The target was a DUF4280 domain-containing protein from Negativicutes.

Target sequence: MSSVANGQGEKYVVDGATIQCSAGTSVGKLHLPYSHKATINGKKVLTIQDNQSLACIGCMGQCKNRDQLPPCVPSTNMQWQQGKATVCLGSTPALLSTAIIVCSHGGVIKVVADGQ

Starting minibinder sequence: GLSEAEFRRELREGLRAMVVRFFGSSMADVRRLSLAGIDRVFEGPESGYEPPSIEELREFGRRILENFRRMHKYMPSISLAREMRRVRRILRQ

Predicted structure:
């Protein structure tokens, strides 16, 4: 079935989404270790504040921006950008599939599957 | 097995230990952010959140462990491997 989306066709992002960094050698997973009290098809809905390295944003293989291809360690300390919904969970916009977040190692992390 | 309070304490300590063993002093900022992320899960986020259930904490622990298994593949460490085994034992409790 098609993913739940807003009126612009941007998909809501849920626990288990697939992410990709422009500098990463493989895809990673986006997880939500707690609940904002919202689910789609039994999966927890993320917000633009769910940006914690490893707790939310999983590793994406090795990093091509660093010498000798060390393991990816997502270094993210800003909110997700560009993909914030008008629907809020509490006071925080839900995360949409068009969002990006930049790693301090220079990679741009995008959602490549919404997880629904 | 462990009581709920013991499980929470042991899992938090085990997850933190993996971060400490993997990130050396040259990665202090990432180490600090990673520890804060783990602690936020156990201490609870701001109001309006439901704290994670024991089952949610088990899943969280499994996901963190899997990330370290993937990273350990590219940068093996005996001390990290020991901590990963400890966390695995806690998660079976």
């Amino acid at each position: 079935m098609s993913s739940v989306a807003n009126g612009q066709g941007e998909k809501y992002v849920v626990d288990g989404a697939t992410i990709q960094c422009s500098a990463g050698t493989s895809v990673g997973k986006l997880h939500l270790p707690y609940s904002h009290k919202a689910t789609i098809n039994g999966k927890k809905v993320l917000t633009i504040q769910d940006n914690q390295s490893l707790a939310c944003i999983g590793c994406m293989g090795q990093c091509k921006n660093r010498d000798q291809l060390p393991p990816c360690v997502p270094s993210t300390n800003m909110q997700w950008q560009q993909g914030k919904a008008t629907v809020c969970l509490g006071s925080t916009p839900a995360l949409l599939s068009t969002a990006i977040i930049v790693c301090s190692h220079g990679g741009v992390i995008k959602v490549v599957a919404d997880g629904q | 097995g462990l009581s709920e309070a013991e499980f929470r304490r042991e899992l938090r300590e085990g997850l933190r230990a993996m971060v400490v063993r993997f990130f050396g002093s040259s990665m202090a900022d990432v180490r600090r952010l990673s520890l804060a992320g783990i602690d936020r899960v156990f201490e609870g986020p701001e109001s309006g959140y439901e704290p994670p259930s024991i089952e949610e904490l088990r899943e969280f622990g499994r996901r963190i462990l899997e990330n370290f298994r993937r990273m350990h593949k590219y940068m093996p460490s005996i001390s990290l491997a020991r901590e990963m085994r400890r966390v695995r034992r806690i998660l079976r409790q």

All structures and outcomes below were computed, and none has been tested experimentally.

## Candidate 1

Y49S and R70E were made together. The binder's loop residue Y49 had rested against target Y34 and H36, while its R70, in helix 3, hydrogen-bonded to target S26 and the backbones of V27 and C59. The pair was predicted to be tolerated, with no real gain, and was not kept. S49 only grazed target S35, and E70 lay against C59 without the hydrogen bonds. A new backbone hydrogen bond from binder G48 to target K37 may have compensated.

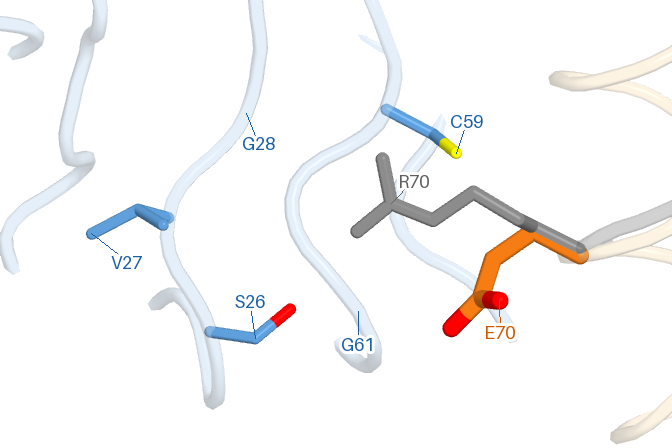
R70E near target S26, V27 and C59, with the old side chain gray, the new one orange and target residues blue. These views use one predicted model apiece and draw its polar contacts as dashes; some don't hold up in repeat predictions, and the text doesn't count them.

## Candidate 2

M71S shortened a helix 3 methionine that had reached target L54, C59 and P71. The design ranked far worse. The binder could no longer be placed reliably, probably because a small polar serine left this hydrophobic patch uncovered.

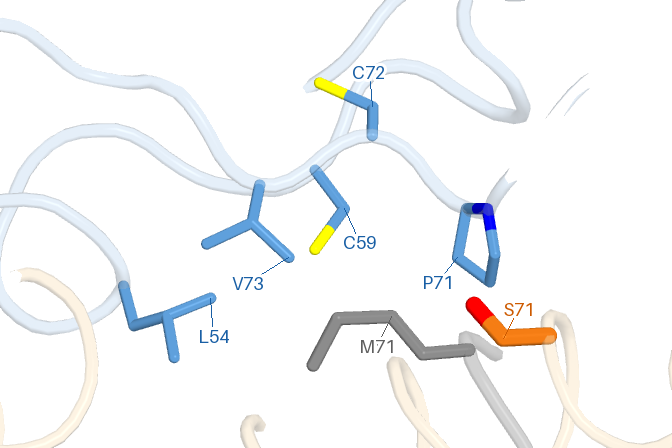
M71S with target L54, C59, P71 and V73.

## Candidate 3

Y74F and M75V altered the end of helix 3 and the following loop. Binder Y74 had covered target G61, Q62 and P71, and M75 also met that proline. The modelled interface deteriorated sharply, and its geometry became uncertain. Valine's shorter reach or the missing hydroxyl could have been responsible.

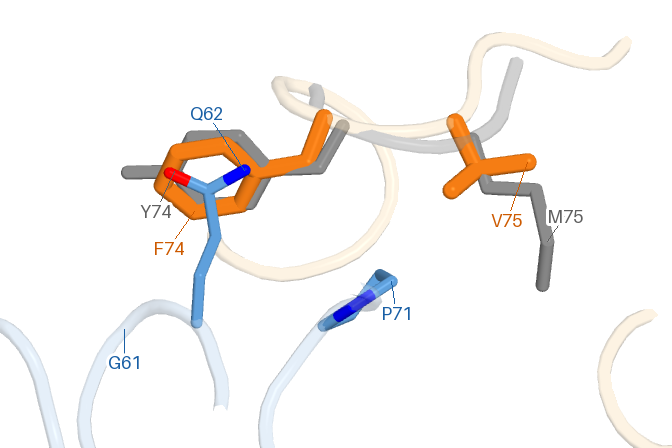
Y74F and M75V beside target G61, Q62 and P71.

## Candidate 4

V30F and S34H enlarged two helix 2 residues, the first touching target V73 and the second skimming S53 and L54. Predicted affinity fell. F30 met target H105 instead, and H34 hydrogen-bonded to S53, but binder F23 lost target L54 and binder L33 lost target N77. The extra bulk may have shifted the fit.

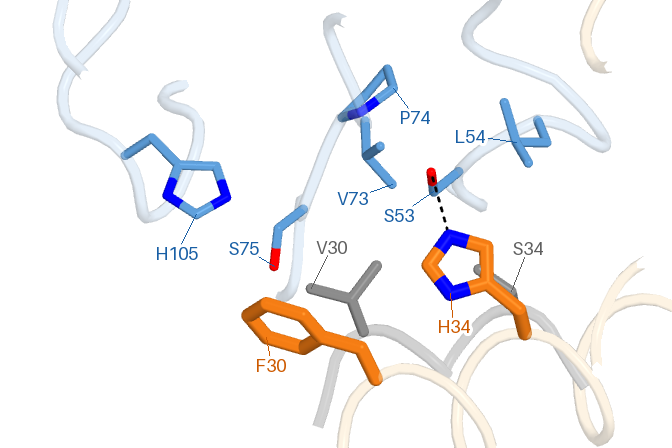
S34H and V30F among target S53, L54, V73 and H105.

## Candidate 5

Y49G removed the binder ring that lay against target Y34 and H36. This candidate was predicted to bind more weakly. Glycine made no lasting contact, suggesting that the ring had helped anchor the loop.

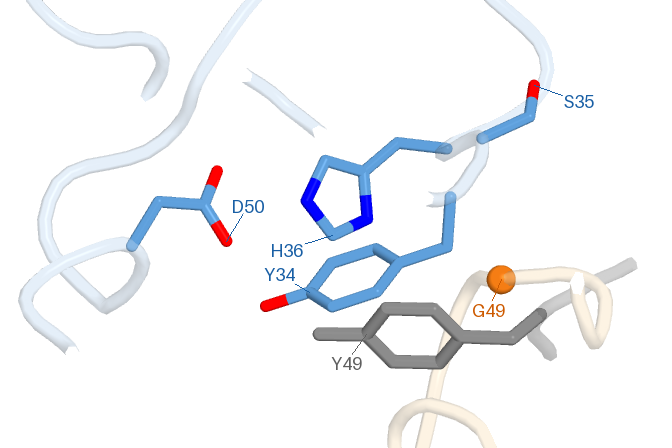
Y49G near target Y34, S35, H36 and D50.

## Candidate 6

Y49S, alone this time, replaced the same ring beside target Y34 and H36. It ranked worse than the starting design. Serine hydrogen-bonded to H36, apparently a poor substitute for a broad aromatic surface. R70E may therefore have offset this swap in candidate 1, although it was never tried alone.

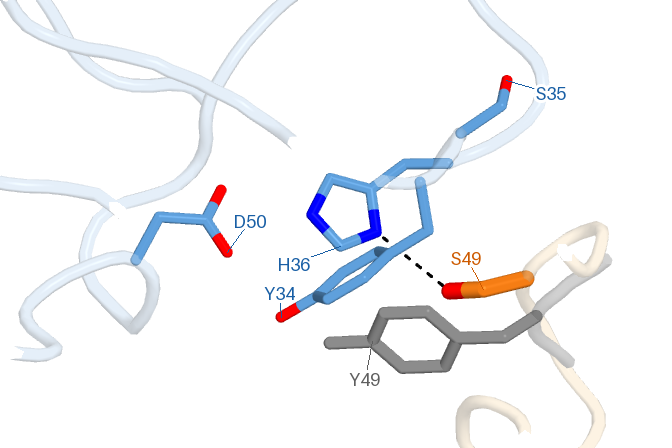
Y49S near target Y34, S35, H36 and D50.

## Candidate 7

I64L reshaped a helix 3 side chain in contact with target L54. The modelled interface improved, making this the best design so far. L64 touched the same residue, and binder G48 gained a backbone hydrogen bond to target K37. The contacts explained little, though leucine generally suits a helix better than isoleucine does.

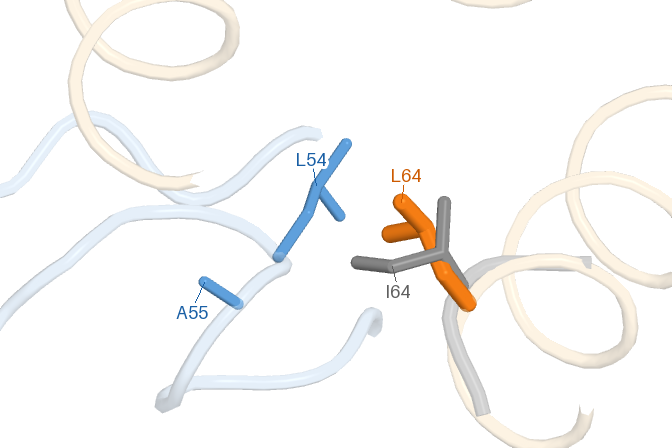
I64L beside target L54 and A55.

## Candidate 8

F23Q, V41M and E56Y were added to the I64L design. Binder F23, in a loop, had touched target L54 and V73; V41, in helix 2, sat against P33 and Y34; and E56, in helix 3, formed a salt bridge with K44. The combination was predicted to be severely damaging. No dependable binding arrangement emerged, so lost hydrophobic contact, crowding and the broken charge pair all remained possible causes.

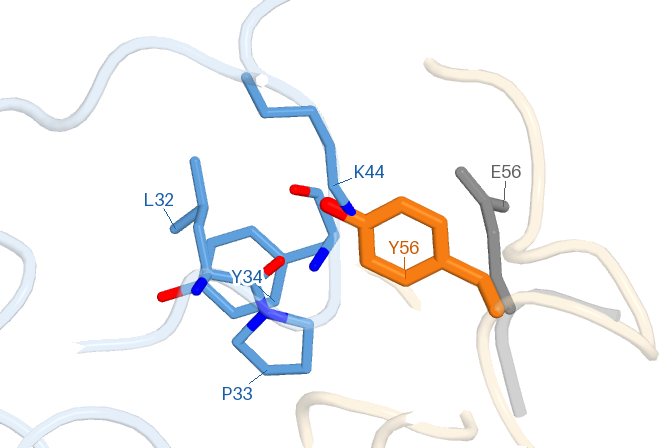
E56Y near target L32, P33, Y34 and K44, with the variant laid onto the earlier design's pose.

## Candidate 9

G48E put an acid on the binder loop, where the glycine backbone had hydrogen-bonded to target K37. Predicted affinity dropped. E48 only brushed the lysine and formed no salt bridge, although binder E50 gained contacts with target S35 and K37. The loop may have needed glycine's backbone freedom.

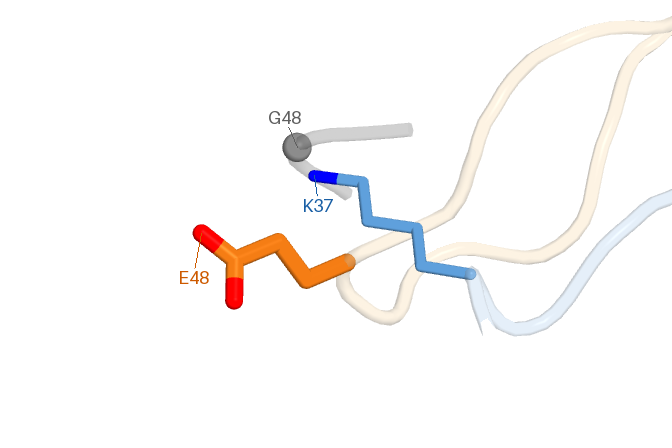
G48E near target K37, with the old binder laid onto the new pose.

## Candidate 10

E46F changed a loop residue with no steady partner, and R63L replaced a helix 3 arginine that had salt-bridged to target D15 and hydrogen-bonded to H31. The candidate ranked far below the best design so far. Its position on the target was uncertain. Leucine may have offered too little in place of arginine, or phenylalanine may have disturbed the loop.

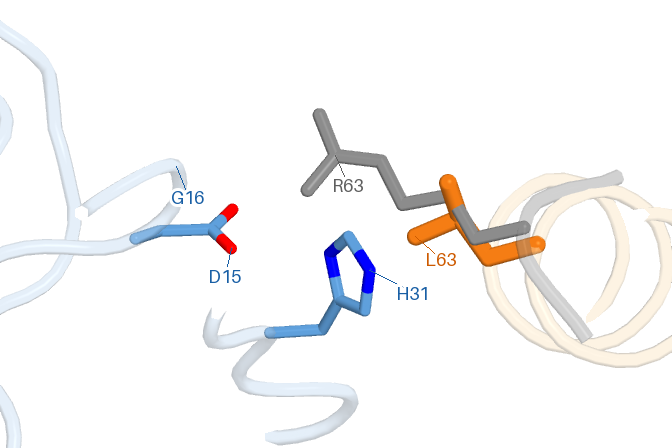
R63L beside target D15, G16 and H31.

## Candidate 11

L64F and Y74P both fell in helix 3, where L64 had met target L54 and Y74 had covered G61, Q62 and P71. The modelled interface deteriorated. F64 still touched L54, but P74 had no stable partner, and binder N67 and M71 lost target C59 and P71, respectively. Proline plausibly distorted the helix end, though F64 may have contributed.

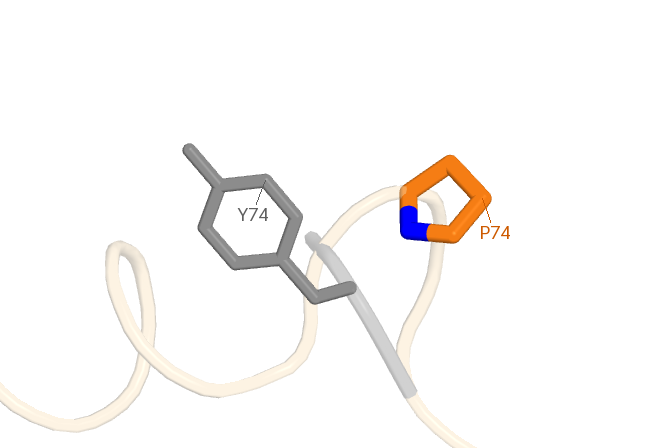
Y74P with the old binder laid onto the new pose and no target residue close enough to be drawn.

## Candidate 12

R63F and Y74L revisited the binder arginine paired with target D15 and H31, and the tyrosine over G61, Q62 and P71. The design was predicted to bind more tightly and became the best so far. F63 spread across target K29, H31, C56 and G58, while L74 preserved the tyrosine's contacts. The salt bridge was thus dispensable in this combination, perhaps because a flat ring covered that surface well.

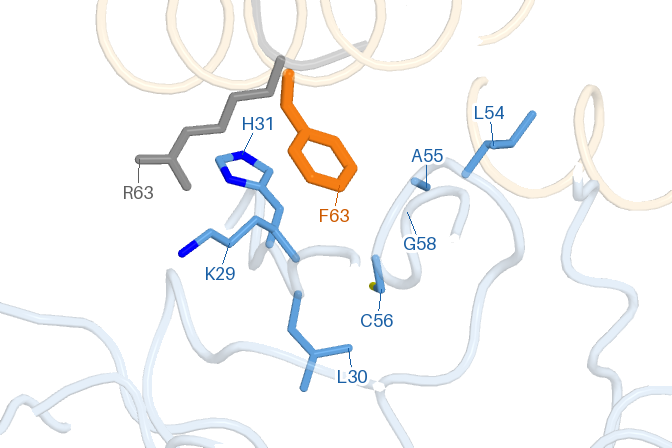
R63F among target K29, H31, C56 and G58.

## Candidate 13

F23W enlarged the binder ring against target L54 and V73. With it, R70M replaced the arginine that hydrogen-bonded to target S26 and the V27 backbone. Predicted affinity declined. W23 kept V73 but not L54, M70 hardly reached C59, and binder F63 lost target C56. Since candidate 1 had tolerated losing the arginine's hydrogen bonds, their absence was not clearly the cause.

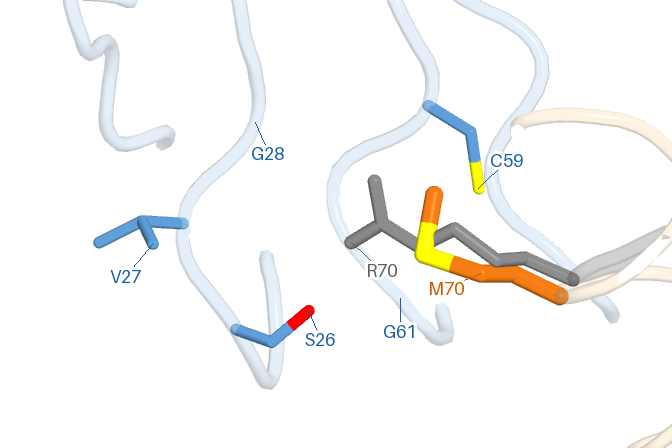
R70M near target S26, V27 and C59.

## Candidate 14

F23A trimmed away the ring touching target L54 and V73, and E46P stiffened the binder loop at a position without a regular partner. The ranking was essentially unchanged, and neither swap was kept. Neither new residue held a contact, but binder F22 reached target V73 and binder L33 reached S75. Neighbours seemed able to cover for F23, unless the proline masked a loss.

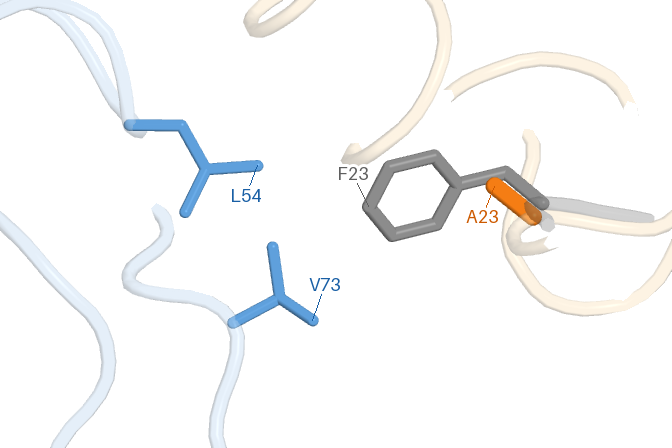
F23A beside target L54 and V73.

## Candidate 15

M71I introduced a branched side chain where the binder's methionine had spanned target L54, C59 and P71. The swap was predicted to be damaging. Isoleucine retained C59 and P71 but missed L54. Taken with M71S, this suggested that the position needed length as well as hydrophobicity.

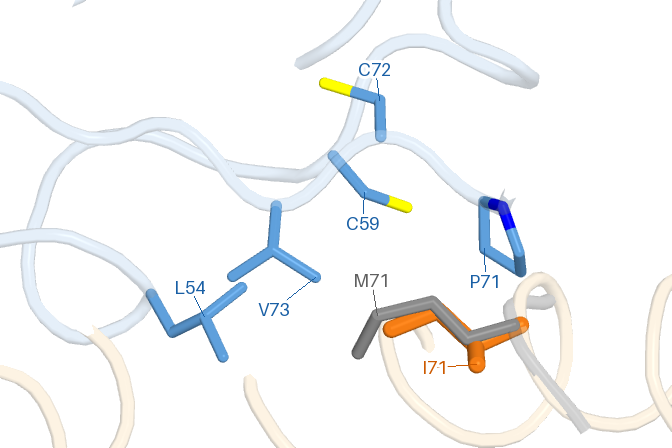
M71I with target L54, C59, P71 and V73.

## Candidate 16

S26I, E46P and S47P changed three binder loop residues, none in sustained contact with the target. The trio was predicted to be advantageous and was carried forward. I26 still had no partner, P46 lay against target Y34, and P47 just reached Q49. Binder Y49 traded its hydrogen bond with target H36 for bonds to T47 and D50, and also met L32. The prolines may have set the loop in a useful shape, though no swap was isolated.

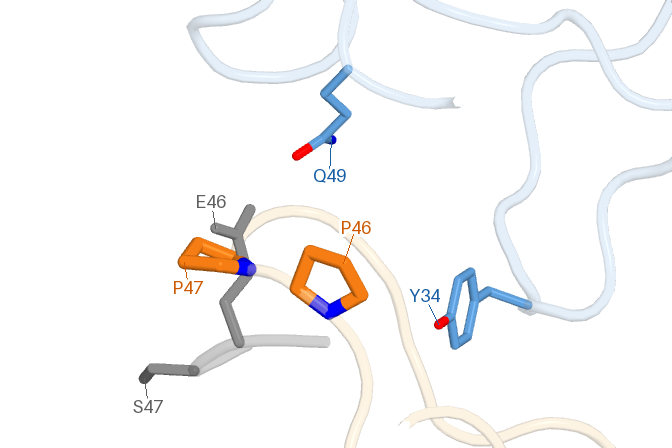
E46P and S47P near target Y34 and Q49.

## Candidate 17

P45D and P46F replaced adjacent binder prolines, both resting on target Y34. Predicted affinity fell steeply. F46 still touched Y34, but D45 did not, while binder Y49 lost its packing against target D50, and binder E50 and E56 lost theirs against S35. These wider losses suggested that the loop had lost its shape.

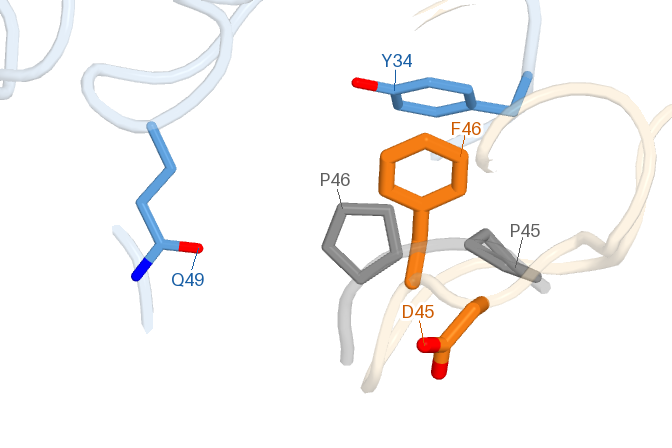
P46F and P45D near target Y34 and Q49.

## Candidate 18

G44N changed a binder loop glycine with no steady contact, and F63W enlarged the ring then lying against target K29 and H31. The modelled interface improved, and both swaps were kept. N44 found no partner, whereas W63 also covered target L30 and G58 and hydrogen-bonded to the L54 backbone. Binder I26, M27 and D29 gained contacts with target R66, P71 and S75, respectively. Tryptophan's wider ring and NH donor offered the likeliest explanation, but it was not tested alone.

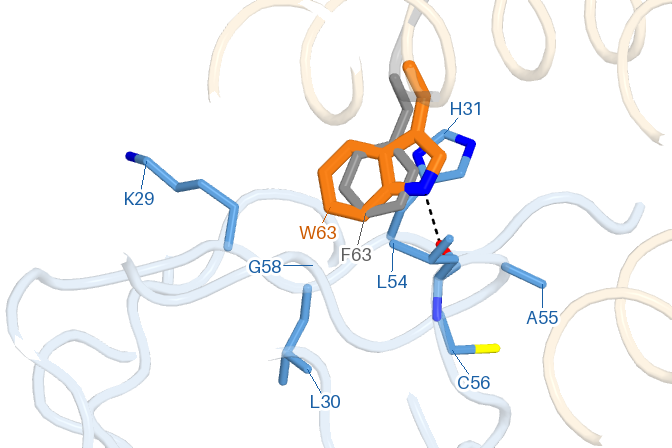
F63W among target K29, L30, H31, L54 and G58.

## The final design

Candidate 18 was the best overall. It carried S26I, G44N, E46P, S47P, R63W, I64L and Y74L, ranked far better than the start, and had a confidently predicted interface.

Final sequence: GLSEAEFRRELREGLRAMVVRFFGSIMADVRRLSLAGIDRVFENPPPGYEPPSIEELREFGRWLLENFRRMHKLMPSISLAREMRRVRRILRQ

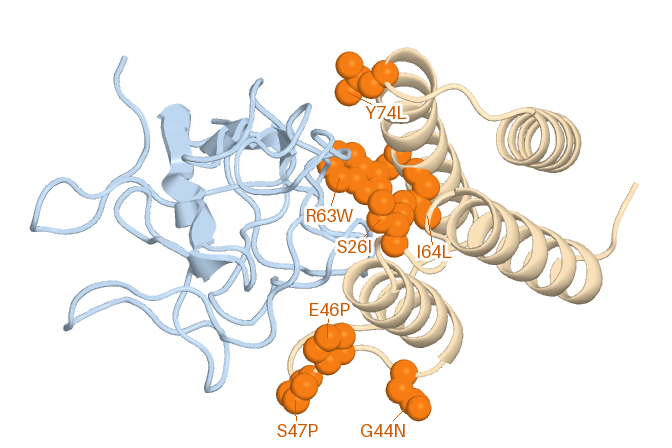
The final complex, with the target pale blue, the binder pale orange and side chains that differ from the start as orange spheres.

## What the predictions favored

The predictions favored a largely hydrophobic face on binder helix 3. Position 71 did best with long, unbranched methionine spanning target L54, C59 and P71, and position 64 with leucine against L54. The better designs had a large aromatic at 63, ultimately tryptophan over target K29 to H31, and leucine at 74 against G61 and Q62.

The binder loop around target Y34 formed a second anchor. Here the models preferred tyrosine at 49, glycine at 48 and prolines at 45 to 47. Binder E56 retained its salt bridge to target K44, though its value was never isolated, while F23 and R70 each appeared replaceable in one combination.

The swaps to avoid, by these predictions, were shorter side chains at binder position 71, small residues at 49 and glutamate at 48. Proline at 74, phenylalanine at 46 and added bulk at 30 and 34 were also suspect, although each was tried only alongside other changes.